Engineer: The target is a DUF503 domain-containing protein from Bacillota, possibly just one domain of it: MFVGVCTLELYIFHAYSLKDKRQVIKSIIDRLKSRYNISVAEVGQNDVWNKSEIGISCVSNSKSQINEVFNKIVDFIDNDERVEITNMEMEIW

The starting design is an 81-residue minibinder: SEEEYRRRIEELQRTAPSEAIRRLAERVYELIMAGRLQEAINELFSEEGMTAEDEDSEDMVRLFRAVFKGIRKIKQRLAVQ

In silico complex, binder last:
């Protein structure tokens, strides 16, 4: 059994309040949960208008399946013009 | 890939966004090609000579995204080596 952990730092464009940021981040998190069998939440930068830290975990019996899921998530976020990934760290336990 | 990143930066330079954004793109491109990735990131956030309108523009958003996507691909390529 393997557990993948991915941490993404996001920059949010055109956010002029915490409400603006939280709408964008909630939209992304909800869409990720609907598409992938993962646990996901904002885990840092909660009080900053233009930044967010997202934590993601995925369980599988295959490391390659974990990598594939995280690559699809990165691609999904890359297609959202409201944000950009400014840092990414991945580990498999 | 590095080639995809180079192409996107060259396109931005060629389409002539505001002068401030174009100069920033040129400075950042040179730093990235020299392998000075952290300095490129620092330059991108410095916003020296930028107006508030430039900082909020779609051209700035495109530059910001192109830079980070390119740096991520360069780092991934180096990690394989």
């Amino acid at each position: 059994m393997f557990v993948g952990v991915c941490t993404l730092e996001l920059y949010i464009f055109h956010a002029y309040s915490l409400k603006d940021k939280r709408q964008v981040i909630k939209s992304i998190i909800d869409r990720l949960k609907s598409r992938y069998n993962i646990s996901v939440a904002e885990v840092g930068q909660n009080d900053v208008w233009n930044k967010s830290e997202i934590g993601i975990s995925c369980v599988s019996n295959s490391k390659s399946q974990i990598n594939e899921v995280f690559n699809k998530i990165v691609d999904f976020i890359d297609n959202d013009e409201r944000v950009e990934i400014t840092n990414m760290e991945m580990e498999i336990w | 890939s590095e080639e995809e990143y180079r192409r996107r930066i060259e396109e931005l330079q060629r389409t002539a966004p505001s002068e401030a954004i174009r100069r920033l793109a040129e400075r950042v491109y040179e730093l990235i090609m020299a392998g000075r990735l952290q300095e490129a990131i620092n330059e991108l956030f410095s916003e020296e000579g930028m107006t508030a309108e430039d900082e909020d523009s779609e051209d700035m958003v495109r530059l910001f995204r192109a830079v980070f996507k390119g740096i991520r691909k360069i780092k991934q390529r180096l990690a394989v080596q």

Where do they meet?

Analyst: The target offers an aromatic patch, with Y11 on a strand and F13, H14 and Y16 in a loop, beside an acidic stretch that includes D78, D80, E81 and E84. Binder F45, V61 and F64 cover Y11 and F13, while binder R65, K69 and R72 face the acids. The structures and effects on binding all come from a prediction model, so they are plausible guesses rather than measurements. Each design is compared with the template, the best one so far.

Engineer: What comes of E58→Q with R65→M, both in the binder's helix 5?

Analyst: That design is far less likely to bind, by the model. In the template, E58 hydrogen-bonds to target H14, and R65 forms a salt bridge with target E84 and hydrogen-bonds to the backbone of D78 and D80. Methionine can make none of arginine's polar contacts, a plausible cost, though the design has no reliable pose to inspect.

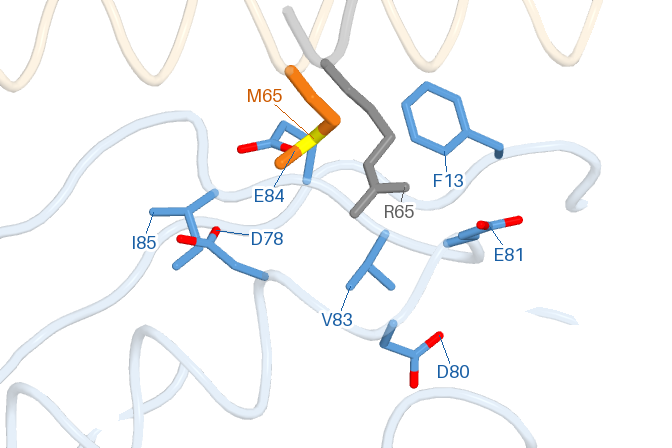
R65→M laid onto the template's pose, with the old side chain gray, the new one orange, and target residues including F13, D78 and E84 blue. The close-ups each come from a single predicted structure, whose polar contacts are dashed; only those that persist from model to model count as bonds in the text.

Engineer: And the neighbors F64→R and R65→Q?

Analyst: They are predicted to diminish binding sharply, leaving the binder's placement uncertain. F64 lies against target Y11, F13, E84 and T86. The pair puts a charge by the aromatic rings and removes one facing the acids, and either could be costly.

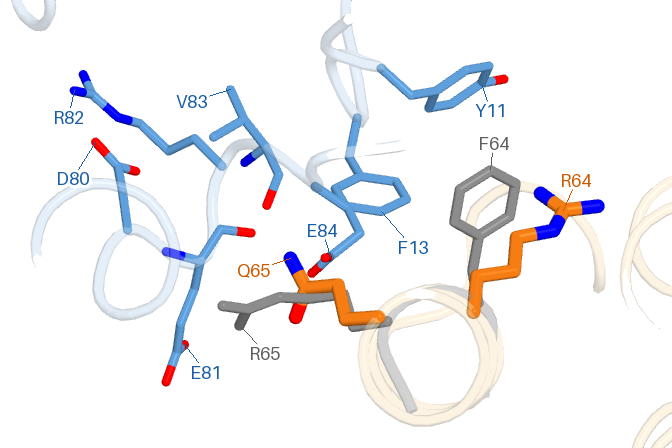
F64→R and R65→Q overlaid on the template's pose, near target Y11, F13 and E84.

Engineer: What about D56→R in helix 4 with F68→R in helix 5?

Analyst: These are expected to hurt badly, and no dependable complex emerges. D56 only grazes target H14 and Y16, whereas F68 rests on target E84 and T86. That strand surface may prefer a flat, nonpolar ring to another positive charge.

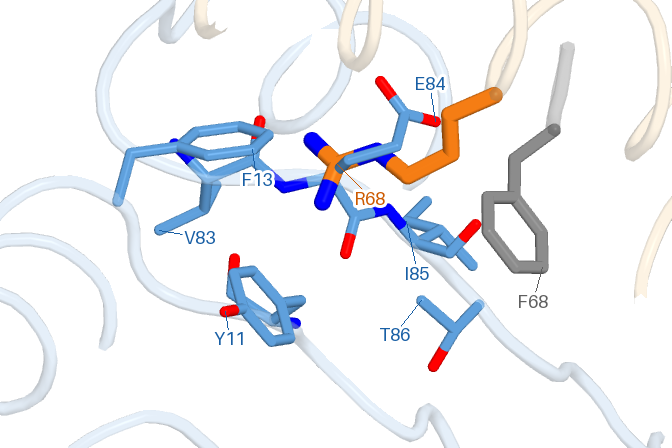
F68→R placed on the template's pose, beside target E84, I85 and T86.

Engineer: How do R65→H and R72→Q fare?

Analyst: By the model, binding becomes much less likely, with no clear pose. R72, further along helix 5, pairs with target D78 and E84 and leans on M88. Both replacements are shorter than arginine and largely neutral, so they probably leave the acids without good partners.

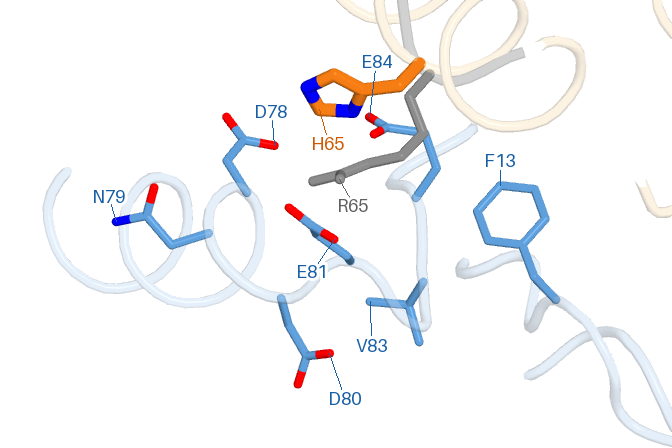
R65→H on the template's pose, with target D78, D80, E81 and E84.

Engineer: What happens with F64→I and K69→R in the same helix?

Analyst: The pair is predicted to boost binding greatly, and this design becomes the template. I64 still touches target Y11 and F13 but no longer E84 or T86. R69 keeps lysine's salt bridges to target D78 and E84 and adds a hydrogen bond to the D78 backbone, which suits arginine's broad, donor-rich tip.

Nearby, binder D56 settles against target Y16, and binder F68 leaves target E84. Binder R65 gains hydrogen bonds to the target backbone at E81 and V83, giving up the one at D78 and its packing on E81. The richer polar network may explain the gain, but neither change can be credited alone.

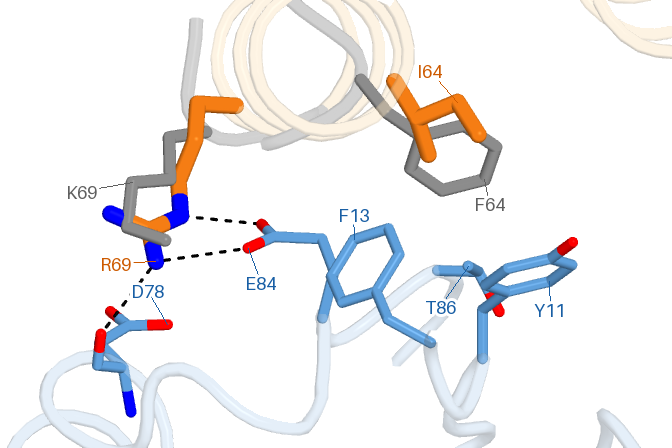
F64→I and K69→R with target Y11, F13, D78, E84 and T86.

Engineer: From there, what about F45→Y in helix 3 with F68→N?

Analyst: Predicted binding falls steeply, and the model cannot place the binder with confidence. In the template, F45 meets target Y11 and F68 covers target T86. Both changes add polarity to packing positions, and asparagine also removes a ring, which may leave the strand poorly covered.

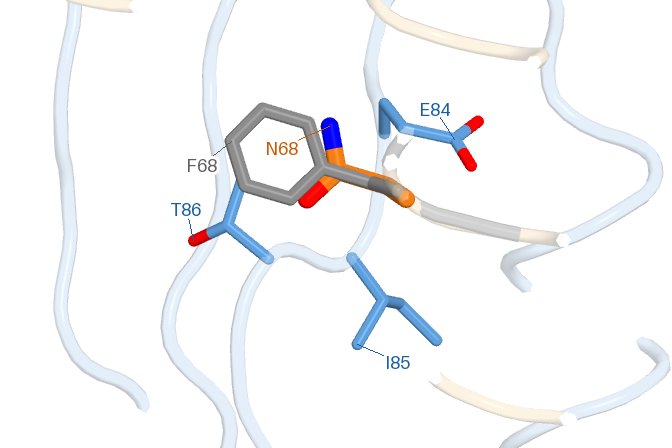
F68→N beside target E84, I85 and T86.

Engineer: And V61→T, I64→Y and R69→E together, all in helix 5?

Analyst: They are expected to hurt a great deal, with no settled pose. V61 touches target F13, and I64 both Y11 and F13, so the new hydroxyls land at mostly nonpolar contacts. Glutamate at 69 would face target D78 and E84. Repulsion is a reasonable suspect, though the three effects cannot be separated.

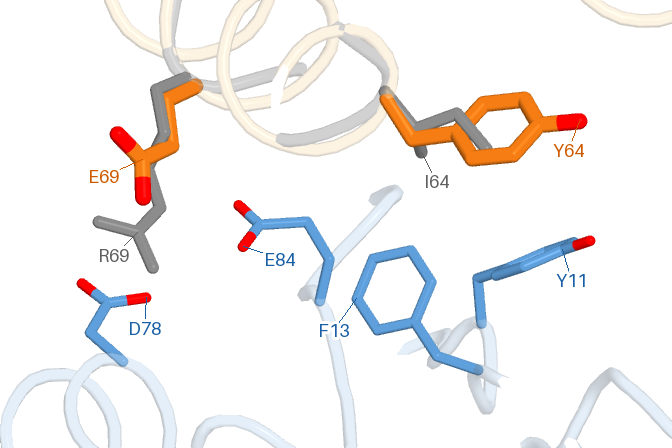
R69→E and I64→Y superimposed on the template's pose, near target Y11, F13, D78 and E84.

Engineer: What does D56→G with R65→L do?

Analyst: The model makes this design far less likely to bind and gives it no trustworthy pose. By now D56 hydrogen-bonds to target Y16, and glycine has no side chain to offer. Leucine cannot reproduce R65's salt bridge to target E84 or its bonds to the backbone, so both polar attachments are presumably lost.

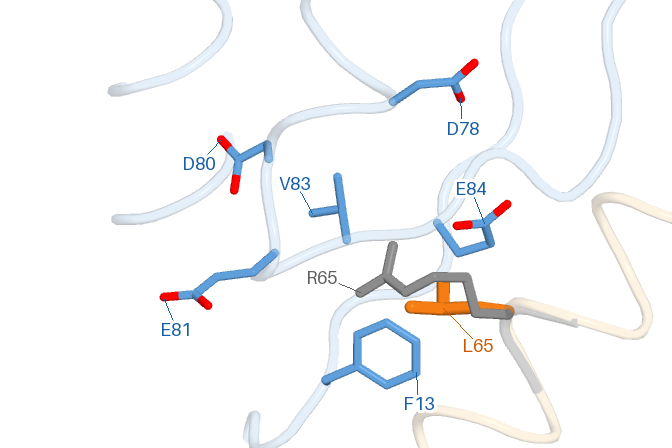
R65→L set on the template's pose, with target E81, V83 and E84.

Engineer: How about L24→K in helix 2 and V80→A near the binder's C-terminus?

Analyst: These are expected to help, and both pass into the template. Neither position holds a steady contact with the target before or after, so the interface does not explain the gain.

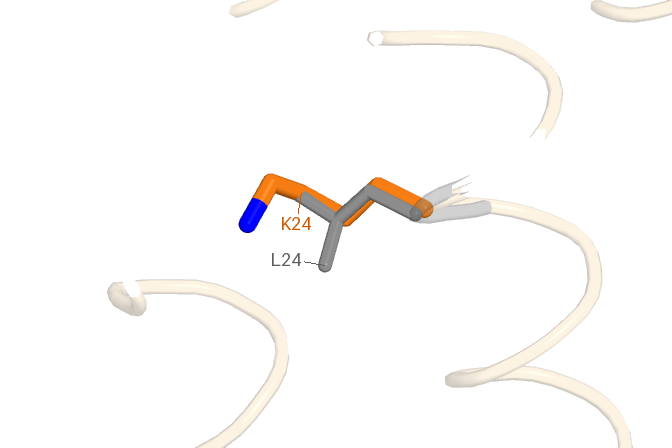
L24→K, with no target residue near enough to draw.

Engineer: And F45→A with R72→D?

Analyst: Binding is predicted to diminish severely, and no convincing complex forms. Alanine lacks the ring that meets target Y11, while aspartate puts a negative charge where R72 pairs with target D78 and E84. The aromatic and acidic sides of the site probably both suffer.

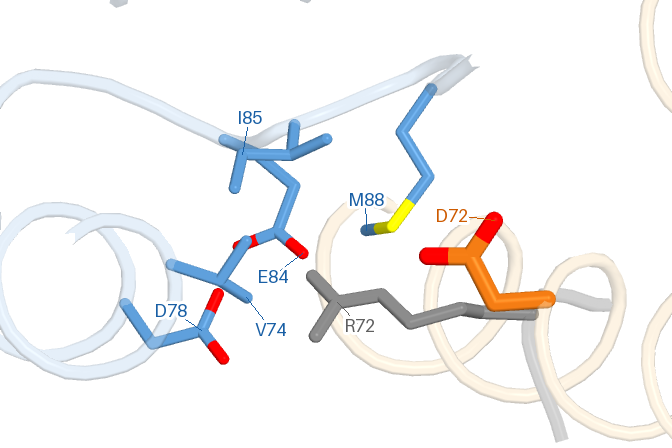
R72→D laid onto the template's pose, near target D78, E84 and M88.

Engineer: What about M33→E and A34→S in helix 2, plus G70→L in helix 5?

Analyst: This design is more likely to bind, by the model, and takes over as the template. None of these positions consistently touches the target, with either the old or the new residue. Leucine favors a helix more than glycine does and might steady the one carrying the arginines, but that is conjecture.

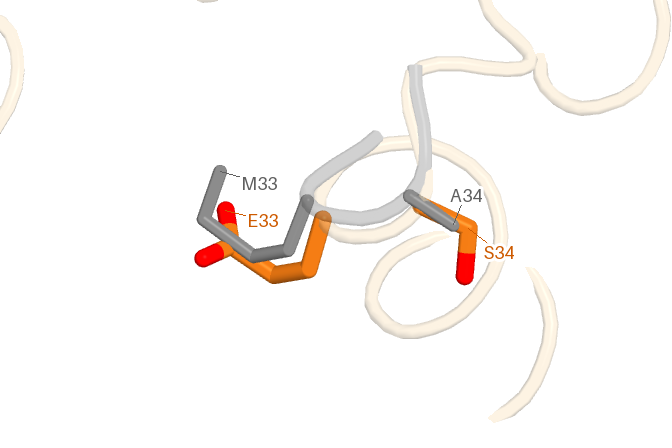
M33→E and A34→S, with no target residue within drawing range.

Engineer: How does D56→S with R65→Q compare?

Analyst: It is expected to hurt, so the template stays. S56 merely brushes target H14 and Y16, without aspartate's hydrogen bond. Q65 lies against target F13 and E84 but lacks arginine's salt bridge and backbone bonds, and binder R72 loses its own bridge to E84. Packing alone seems an incomplete substitute for those polar contacts.

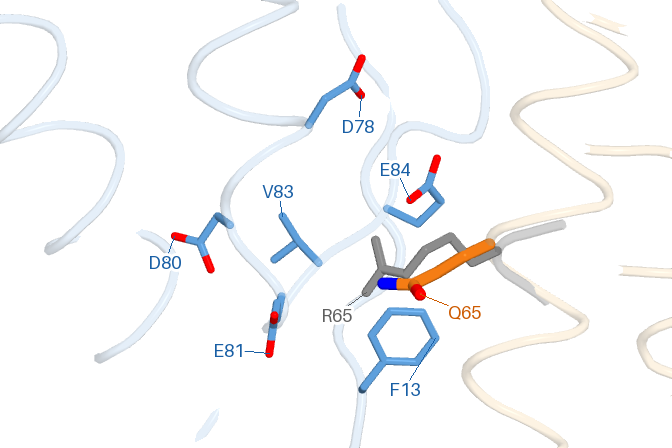
R65→Q among target F13, E81, V83 and E84.

Engineer: And D56→Q with R65→I, at the same positions?

Analyst: That is predicted to diminish binding drastically, leaving the pose unresolved. Isoleucine's side chain cannot bond to the target backbone at E81 and V83 or pair with E84, and glutamine may not preserve the link to target Y16. Every replacement of R65 so far fares worse in the predictions, though always alongside another change.

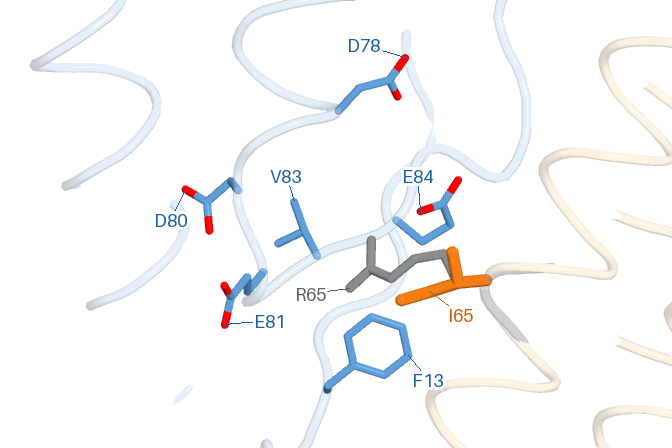
R65→I overlaid on the template's pose, with target E81, V83 and E84.

Engineer: What happens with I64→Q and R72→Y?

Analyst: They are expected to hurt heavily, and the binder's position becomes unclear. In the template, I64 rests on target F13, a ring that polar glutamine probably suits less well. Tyrosine at 72 might still lean on target M88, but it has no positive charge to replace arginine's salt bridges with D78 and E84.

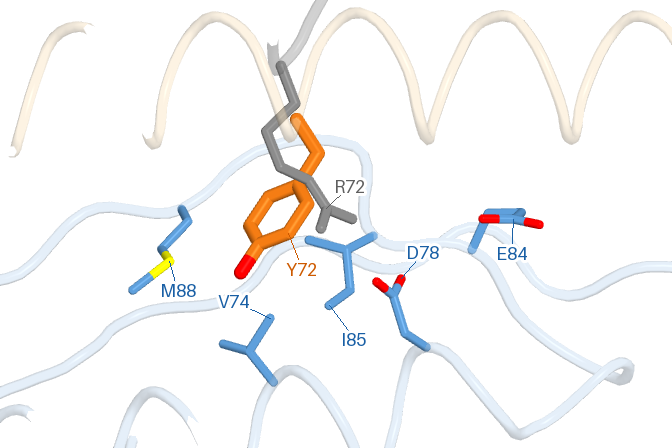
R72→Y with target V74, D78, E84 and M88.

Engineer: What comes of D56→L and I64→V?

Analyst: The model finds binding less likely, so neither is kept. L56 still lies against target Y16 but cannot hydrogen-bond to it. V64 keeps the contact with target F13, and binder F68 regains target E84. The missing hydrogen bond or valine's smaller surface could account for the drop.

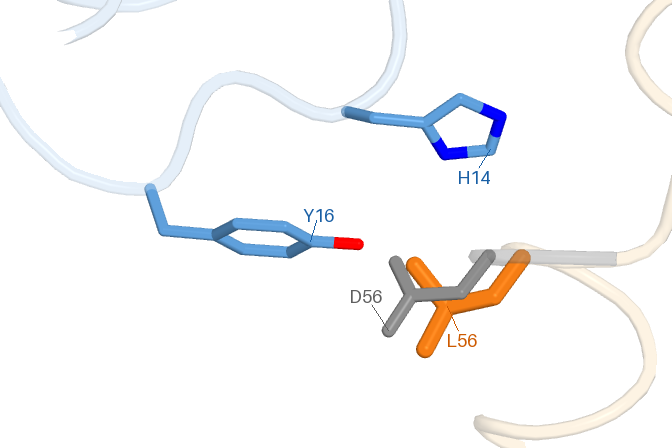
D56→L beside target H14 and Y16.

Engineer: And D56→S with V61→F?

Analyst: The pair is predicted to diminish binding, and the template stands. F61 keeps valine's contact with target F13 and also reaches H14, while S56 loses the hydrogen bond to target Y16 and only skims it. The added contact may not repay that loss, or the larger ring may itself fit less well.

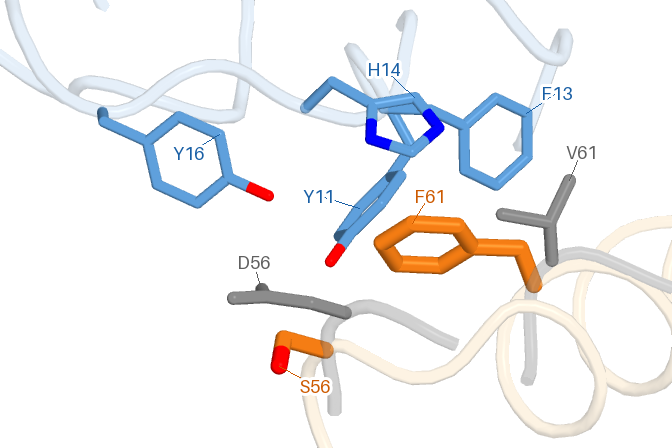
V61→F and D56→S with target Y11, F13, H14 and Y16.

Engineer: Which design comes out best overall?

Analyst: The one carrying L24→K, M33→E, A34→S, F64→I, K69→R, G70→L and V80→A. By the model, it is far more likely to bind than the starting design, and its interface is confidently predicted. Its sequence is: SEEEYRRRIEELQRTAPSEAIRRKAERVYELIESGRLQEAINELFSEEGMTAEDEDSEDMVRLIRAVFRLIRKIKQRLAAQ

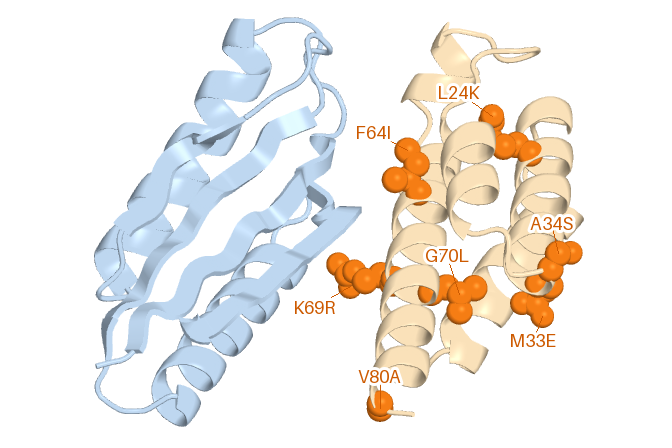
The whole final complex, with the target pale blue, the binder pale orange, and the side chains that differ from the start as orange spheres.

Engineer: So what does this target want from a binder?

Analyst: The predictions favor arginines at binder positions 65, 69 and 72, along one face of a helix. All three pair with target E84, the latter two also with D78, and R65 and R69 hydrogen-bond to the target backbone. Beside them, the model prefers nonpolar side chains: F45 on target Y11, V61 and I64 on target F13, and F68 on target T86. Binder D56 adds a hydrogen bond to target Y16, and changes away from the interface can also help, for reasons the contacts do not show.

The predictions argue against neutral or acidic replacements for the arginines, polar or charged groups at the packing positions, and giving up the aspartate at 56. Because the changes always come in groups, the overall pattern is better supported than the role of any single residue.